# Substitutions in a minibinder against a putative transmembrane protein

The target is a putative transmembrane protein from Alphaproteobacteria, possibly just one domain of it.

Target sequence: MLSALNTARRSDGQGPLVISESLCRAALSHARDLAGQGLVGHRGTDGSTPAMRAPRTGFDGRVLGEVVARAPDHEVSVLRDWLDQPESRAVLLDPQARQMGVARHVTPDGMGWWVLLVGTGGDQG

Starting binder: QRRRHLISVWAEPEVLRRRLRELRRRPLRNPEARRRAERLVARIEELIERPEEAMALFRELAYVYEQ

Structure prediction before any mutation:
């Protein structure tokens, strides 16, 4: 996913993102929470926002945005769908973004819950 | 009423404010478009601390500026 997103960012004149393991852990935790709720959204069951959740996993920068998708496990076009929607595209192509984290959680029925975070100001990029 | 969505988007409130300022730099010559933009801006500012709720309004505002 990182390589495909960085190709889209370069085409838009933006700098590349690097993976933040902390944002990946935050993304996975929220993906599991959403699967438990059966919803697509940005609030944890504890009322947390993406900005509140990222520091819990050690991200020391600012969270700029979050995109979420619910899609079947074998479906790999989630990034295409996000880039085709103007609001999610704007998050993924934000000129200030420097780091990303992405995770997928698959439930027993084969449904995937995808979370991608973008941030800036993190130590490792 | 709750709807199931395949996609949802959140942006940090200052990111939305930055984008709002950038859009508002463009002049709107049509008075009707200006009035609609003002209403949308007011609604977005009311929802700034709930960015996922403001995102659809932001799309509508961007459309007004692209005409």
């Amino acid at each position: 996913m990182l390589s495909a997103l960085n190709t889209a960012r370069r085409s838009d004149g933006q700098g590349p993102l690097v993976i933040s393991e902390s944002l990946c852990r935050a993304a996975l935790s929220h993906a599991r929470d959403l699967a438990g709720q059966g919803l697509v959204g940005h609030r944890g069951t504890d009322g947390s926002t993406p900005a509140m959740r990222a520091p819990r996993t050690g991200f020391d920068g600012r969270v700029l945005g979050e995109v979420v998708a619910r899609a079947p496990d074998h479906e790999v076009s989630v990034l295409r769908d996000w880039l085709d929607q103007p609001e999610s595209r704007a998050v993924l192509l934000d000129p200030q973004a420097r780091q990303m984290g992405v995770a997928r959680h698959v439930t027993p029925d084969g449904m995937g819950w995808w979370v991608l975070l973008v941030g800036t100001g993190g130590d490792q990029g | 009423q709750r709807r199931r969505h395949l996609i949802s988007v959140w942006a940090e409130p200052e990111v939305l404010r930055r984008r709002l300022r950038e859009l508002r730099r463009r002049p709107l010559r049509n008075p009707e478009a200006r009035r609609r933009a003002e209403r949308l801006v007011a609604r977005i500012e009311e929802l700034i601390e709930r960015p996922e709720e403001a995102m659809a309004l932001f799309r509508e505002l961007a459309y007004v500026y692209e005409q």

All structures and binding changes described here were predicted by computation, and none was observed in an experiment.

Round 1. The starting binder received I7L+A11Q+R19K+A56V. Its I7 had rested on target D81 and W82, R19 had met target A90, A11 had grazed the target, and A56 had made no lasting contact. The calculation disfavored the set, so the starting design remained the parent (the best design so far). L7 reached further, to target A69 and Q85, and Q11 met target V91. However, K19 nearly lost A90, and binder E52 lost its salt bridge to target R43, which may have offset those gains.

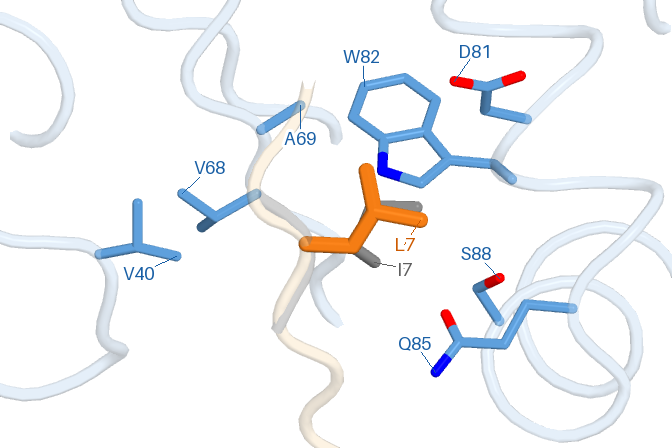
I7L, with the old side chain in gray, the new one in orange, and target residues including A69, D81, W82 and Q85 in blue. Each close-up shows one of several predicted models, with close polar atoms joined by dashes; only those that persist from model to model count as bonds in the text.

Round 2. H5L+I7P+R18L+E52H replaced H5, which brushed target V40, the strand residue I7, and two salt-bridge partners: R18 of target D94 and E52 of target R43. Predicted affinity was far lower, and the parent stayed. The complex could not be modelled with confidence. Proline lacks a backbone NH and may have distorted the binder strand that paired with the target, though the lost salt bridges were also suspects.

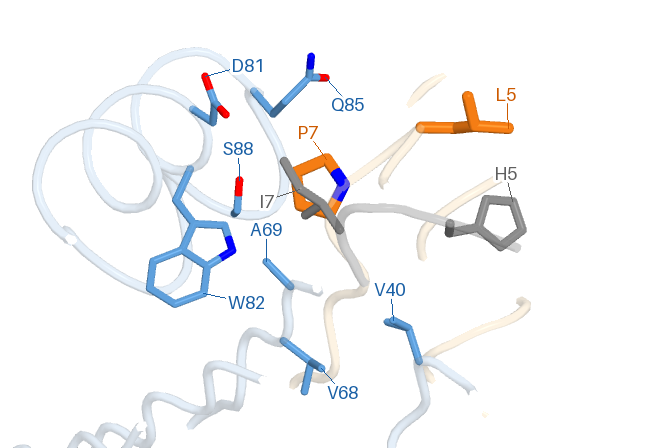
I7P and H5L, with target V40, V68, D81 and W82.

Round 3. H5W+S8I altered the lightly engaged H5 along with S8, whose side chain hydrogen-bonded to target H42. This pair was predicted to weaken binding and was dropped. W5 found target A71, E75 and D81, and I8 kept the backbone hydrogen bonds. Isoleucine has no hydroxyl, however, and losing the side-chain bond to H42 was a plausible cost.

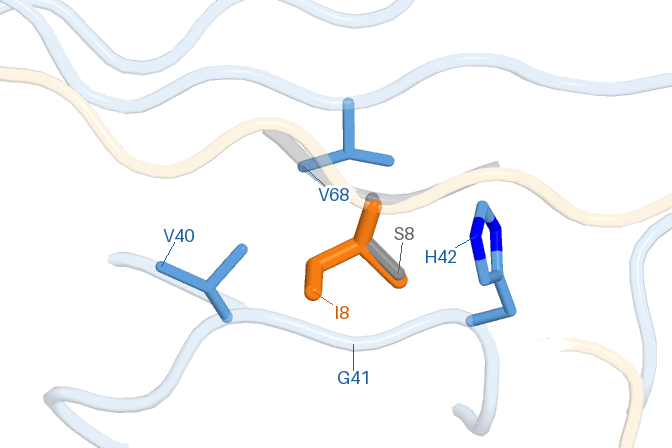
S8I, with target V40, G41, H42 and V68.

Round 4. E14Y+R18Q changed the binder's first helix, where E14 skimmed target R62 and R18 engaged target D94 and Q96. The variant was predicted to bind worse and was set aside. Y14 lay against R62, but Q18 made no persistent contact. A shorter, neutral glutamine probably could not replace arginine's charge pairing with D94.

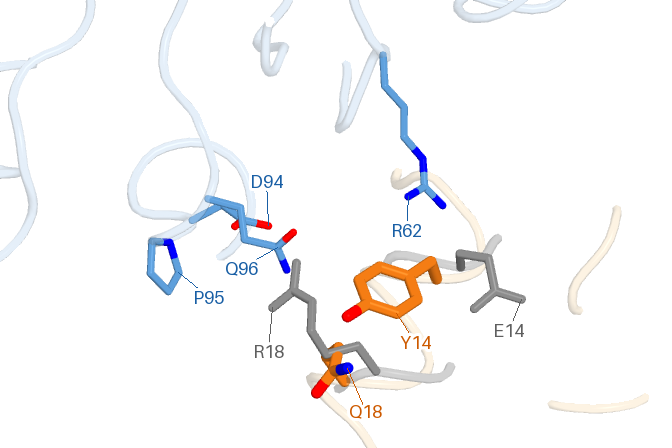
R18Q and E14Y, with target R62, D94 and Q96.

Round 5. In L6K+A11F, the outgoing L6 had made a backbone hydrogen bond to target R70, and A11 had only grazed target L64, G65 and V91. The calculation favored the pair, which became the new parent. K6 kept the backbone bond and added contact with target V40, while F11 covered target A90 and V91. Either addition could have helped by burying nonpolar surface.

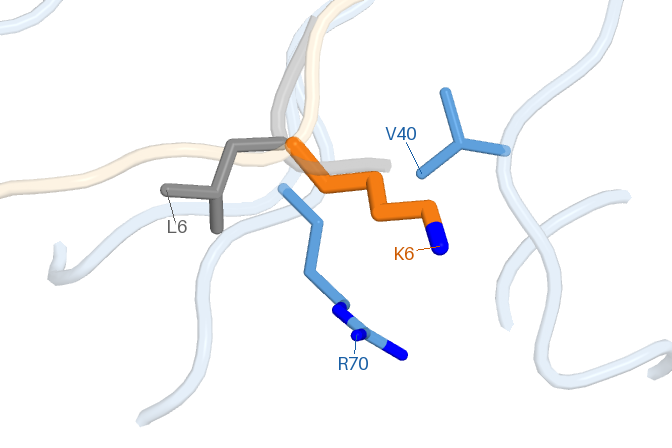
L6K, with target V40 and R70.

Round 6. Next came R3K+V9A+V15K+E49R. Binder V9 had nestled against target V67, E87 and S88, and V15 against target L64. R3 had brushed target D81, and E49 had a backbone hydrogen bond to target R43. Predicted affinity fell sharply, and the set was discarded. A9 no longer reached V67, probably leaving a gap. K15 bonded to target D94 and Q96, but binder R18 lost both, suggesting that the lysine merely displaced it.

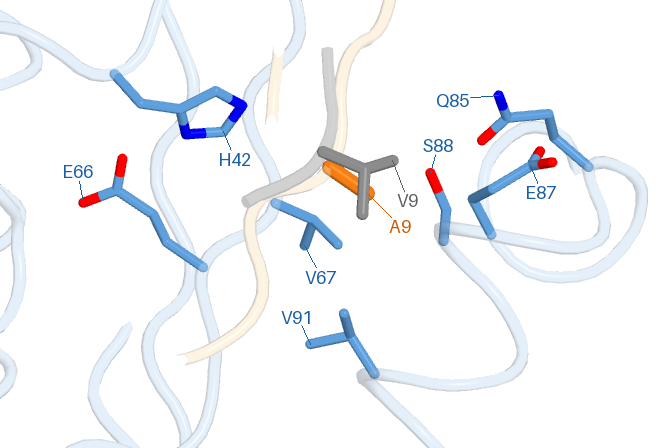
V9A, with target H42, V67, E87 and S88.

Round 7. W10D+F11Y replaced neighboring aromatics. W10 had spread across target H42, P50, A51, V63, G65 and E66, and F11 across target A90 and V91. The result was strongly disfavored by the calculation and was not kept. Y11 hydrogen-bonded to the backbone of target E87, but D10 retained only H42 and its backbone bond to E66. Trading a broad ring for a small acid beside the acidic E66 was the likeliest problem.

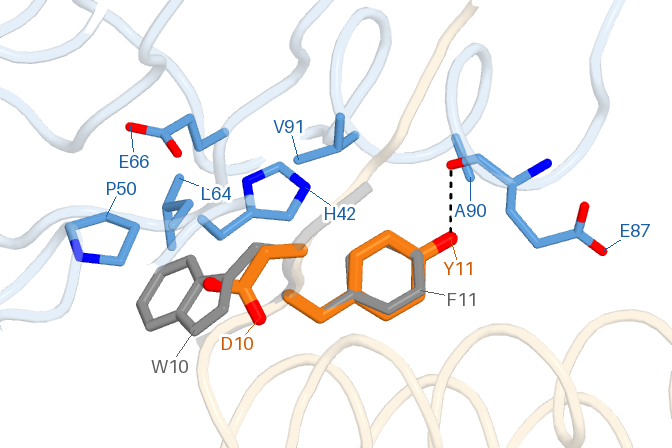
W10D and F11Y, with target H42, P50, E66, E87 and V91.

Round 8. Before E12M+R59H, binder E12 had formed a salt bridge with target R62 and contacted target L64, while R59 had leaned on target E87. The pair was predicted to bind much worse, leaving the parent unchanged. M12 touched target A51 and L64, H59 touched target P86 and E87, and binder E14 took over the bridge to R62. These contacts did not explain so large a drop.

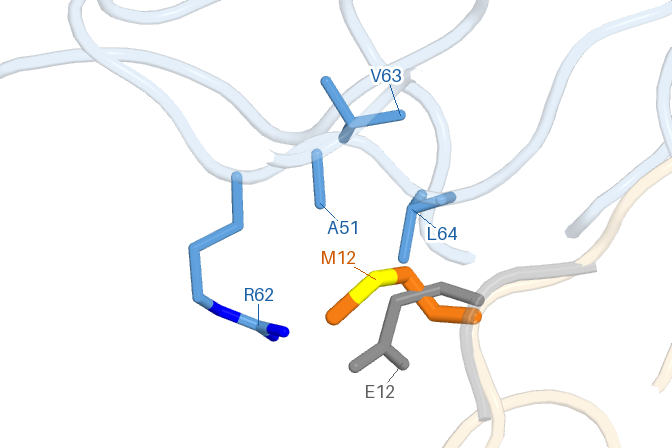
E12M, with target A51, R62 and L64.

Round 9. S8M+E12Q revisited the serine bonded to target H42 and the glutamate paired with target R62. Predicted affinity was far lower, so neither was retained. Q12 exchanged the salt bridge for a hydrogen bond to the backbone of target V63, leaving R62 without that partner. M8, like I8 earlier, lacked the side-chain bond to H42, again suggesting that the small hydroxyl mattered.

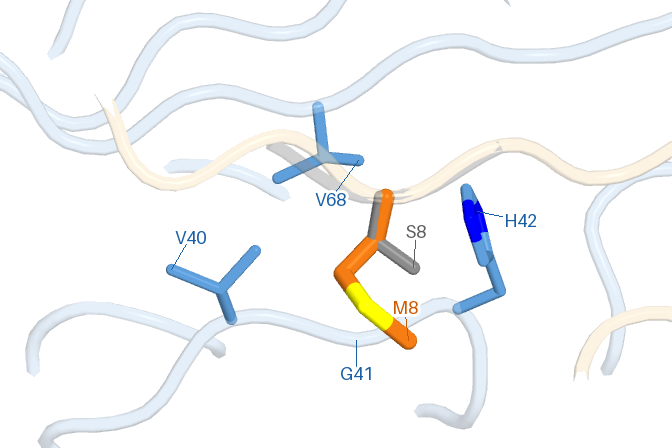
S8M, with target V40, H42 and V68.

Round 10. K6R+E12L+F58Y+A62V changed K6, which touched target V40 and R70, and E12, still bridged to target R62. In the binder's third helix, F58 had lain on target E87, and A62 had been unengaged. The set was predicted to strengthen binding and became the parent. R6 kept only its backbone bond to R70. L12 sat against target R62 and L64, while binder E14 supplied the salt bridge. Y58 extended to target A90, and binder V62 and R59 met target P86. Broader packing probably helped, though no single substitution could be credited.

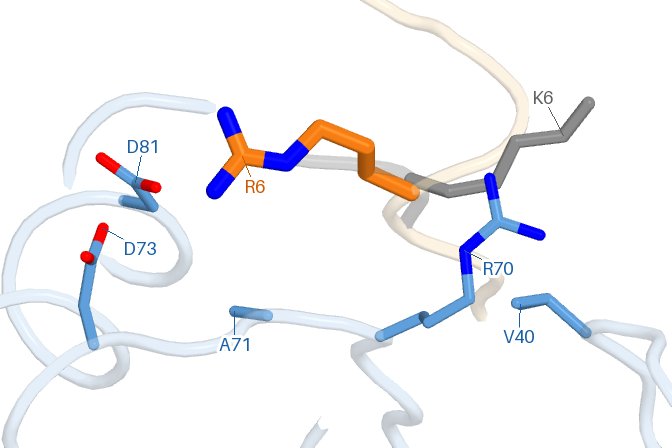
K6R, with target V40, R70 and D81.

Round 11. L12E+R19Y put glutamate back where leucine contacted target R62 and L64, and replaced an arginine that now only skimmed target A90 and P95. The calculation disfavored this pair, and the parent stood. Y19 hydrogen-bonded to target D94 and the backbone of A90. However, E12 did not regain its bridge to R62, and binder E14 lost its own, which may have outweighed the tyrosine's contacts.

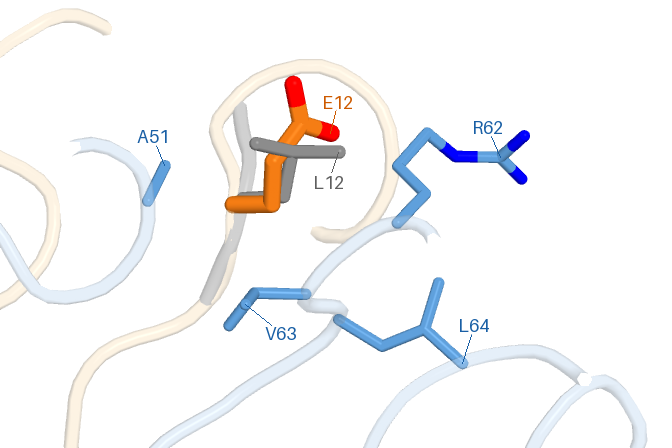
L12E, with target R62, V63 and L64.

Round 12. R19Y+Y58F replaced the same loosely engaged arginine and removed the hydroxyl from Y58, which touched target E87 and A90. Predicted affinity was essentially unchanged, and the parent was kept. Y19 made the same bonds as before, while F58 lost A90. A gain and a loss may have cancelled, or both may have been negligible.

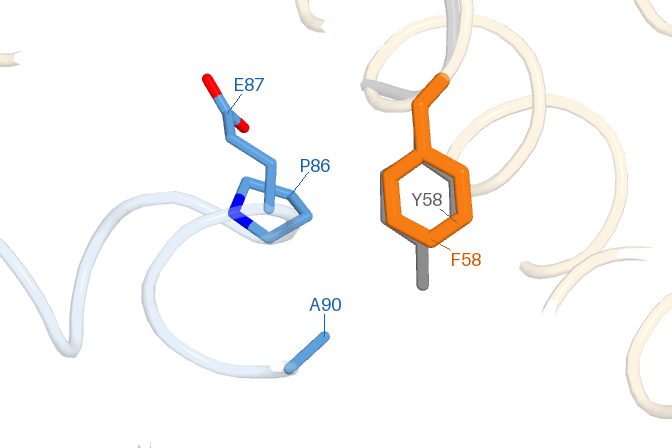
Y58F, with target P86, E87 and A90.

Round 13. I7L+R59Y acted on I7, seated against target D81 and W82, and on R59, which now touched target P86 and formed a salt bridge with target E87. The variant was predicted to bind worse and went no further. L7 reached target A69 and Q85 but left W82. Y59 hydrogen-bonded to the P86 backbone but could not pair charges with E87. Binder R18 also ceded target D94 to binder R19. Any of these losses could have contributed.

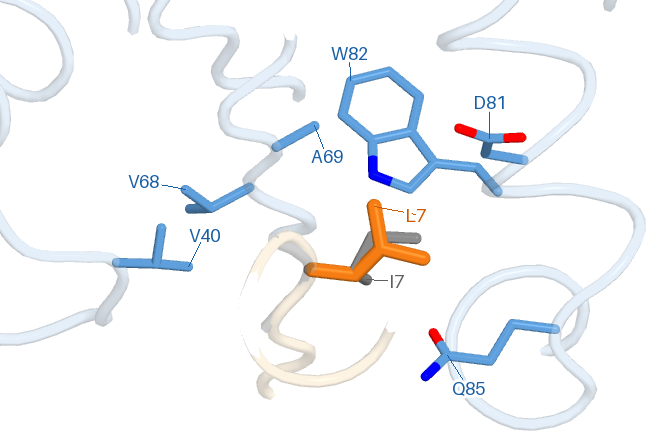
I7L, with target A69, D81, W82 and Q85.

Round 14. W10N+F11Y+E14Y+Y58V replaced the widely engaged W10, F11 on target A90 and V91, E14 with its bridge to target R62, and Y58 on target E87 and A90. Binding was predicted to weaken greatly, and the set was rejected. No reliable placement of the binder emerged. As in round 7, losing the tryptophan was a likely cause, although F11Y was present both times.

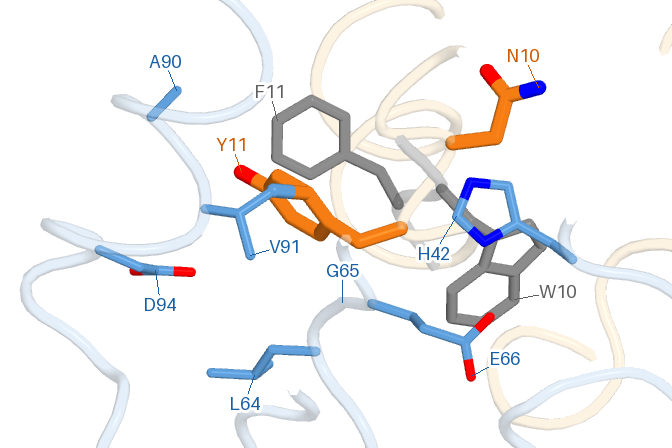
W10N and F11Y, with target H42, G65, E66, A90 and V91.

Round 15. Before L12P+R17L+M55A+Y63R, binder L12 had touched target R62 and shared a backbone hydrogen bond with target L64. M55 had met target E87, Y63 had met target P86, and R17 had no regular partner. Predicted affinity was lower, so the parent remained. A55 still reached E87, but R63 left P86. P12 lost R62 and, lacking an NH, the bond to L64, which probably loosened the end of the strand pairing.

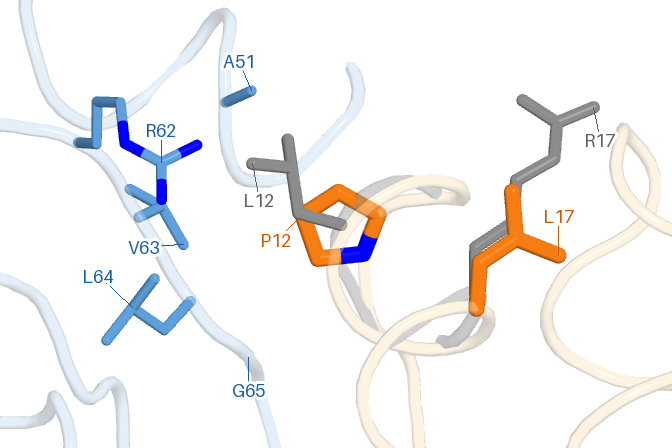
L12P and R17L, with target R62, V63 and L64.

Round 16. F11A+R19Y removed the ring covering target A90 and V91 and the arginine lightly touching target A90 and P95. This combination was favored by the calculation and became the parent. A11 made only glancing contacts. Y19 again bonded to target A90 and D94, but now also reached V91. Removing the phenylalanine may have let tyrosine settle onto that patch, which would explain why R19Y had brought no net gain alongside F11.

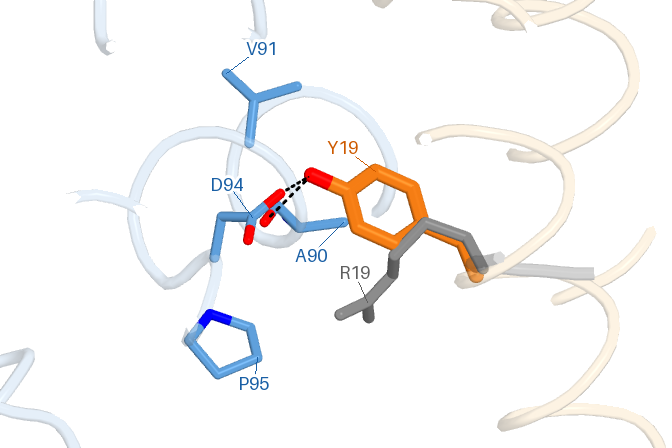
R19Y, with target A90, V91 and D94.

Round 17. A11L+R18M changed the barely engaged A11 and the arginine bonded to target D94 and Q96. The calculation strongly disfavored the pair, and it was not adopted. M18 lost the salt bridge and hardly reached Q96. L11 touched target V91, but binder Y19 lost that contact and binder V15 lost target L64. Both the missing charge and crowding by leucine were plausible causes.

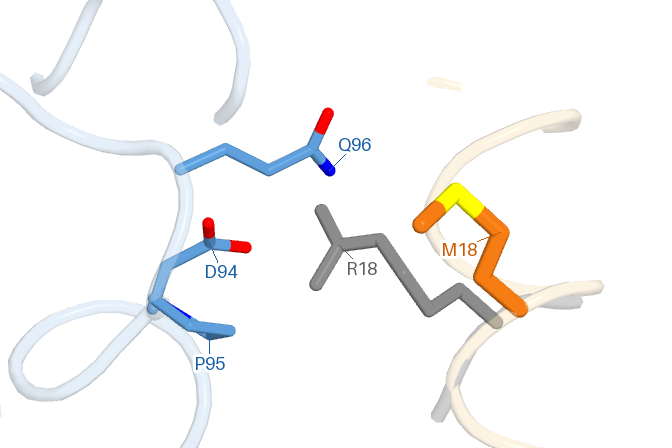
R18M, with target D94, P95 and Q96.

The best design was the round 16 parent, predicted to bind far better than the start, with a confidently modelled interface. Its net substitutions were L6R+E12L+R19Y+F58Y+A62V.

Final binder: QRRRHRISVWALPEVLRRYLRELRRRPLRNPEARRRAERLVARIEELIERPEEAMALYRELVYVYEQ

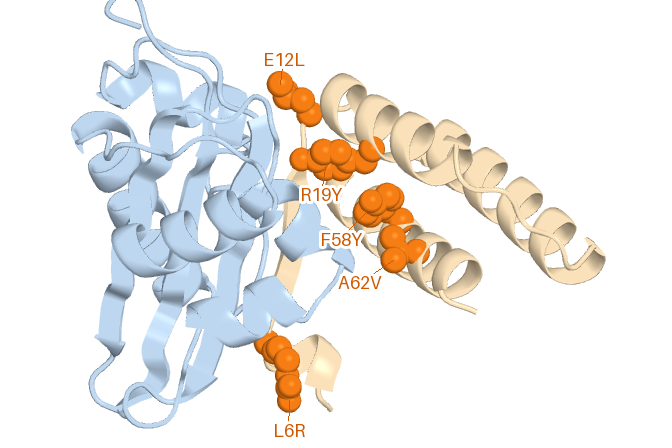
The final complex, with the target in pale blue, the binder in pale orange, and side chains that differ from the start as orange spheres.

Because substitutions always came in groups, each positional preference is an inference. The predictions favored a binder strand whose backbone at positions 6, 8, 10 and 12 paired with target R70, V68, E66 and L64. Along it, they favored isoleucine at 7 against target D81 and W82, a small hydroxyl at 8 for target H42, valine at 9 against target V67, and a large aromatic at 10 spanning target H42 and P50.

Beyond the strand, they favored L12 and V15 against target L64, E14 paired with target R62, and R18 paired with target D94. Tyrosine at 19 suited target A90, V91 and D94 when position 11 was small. In the third helix, Y58, R59, V62 and Y63 covered target P86, E87 and A90, with R59 supplying a positive charge.

The predictions argued against proline at 7 or 12, bulky nonpolar residues at 8, small side chains at 9 or 10, and neutral ones at 18. New contacts tended not to pay when they displaced a neighbor's existing bonds.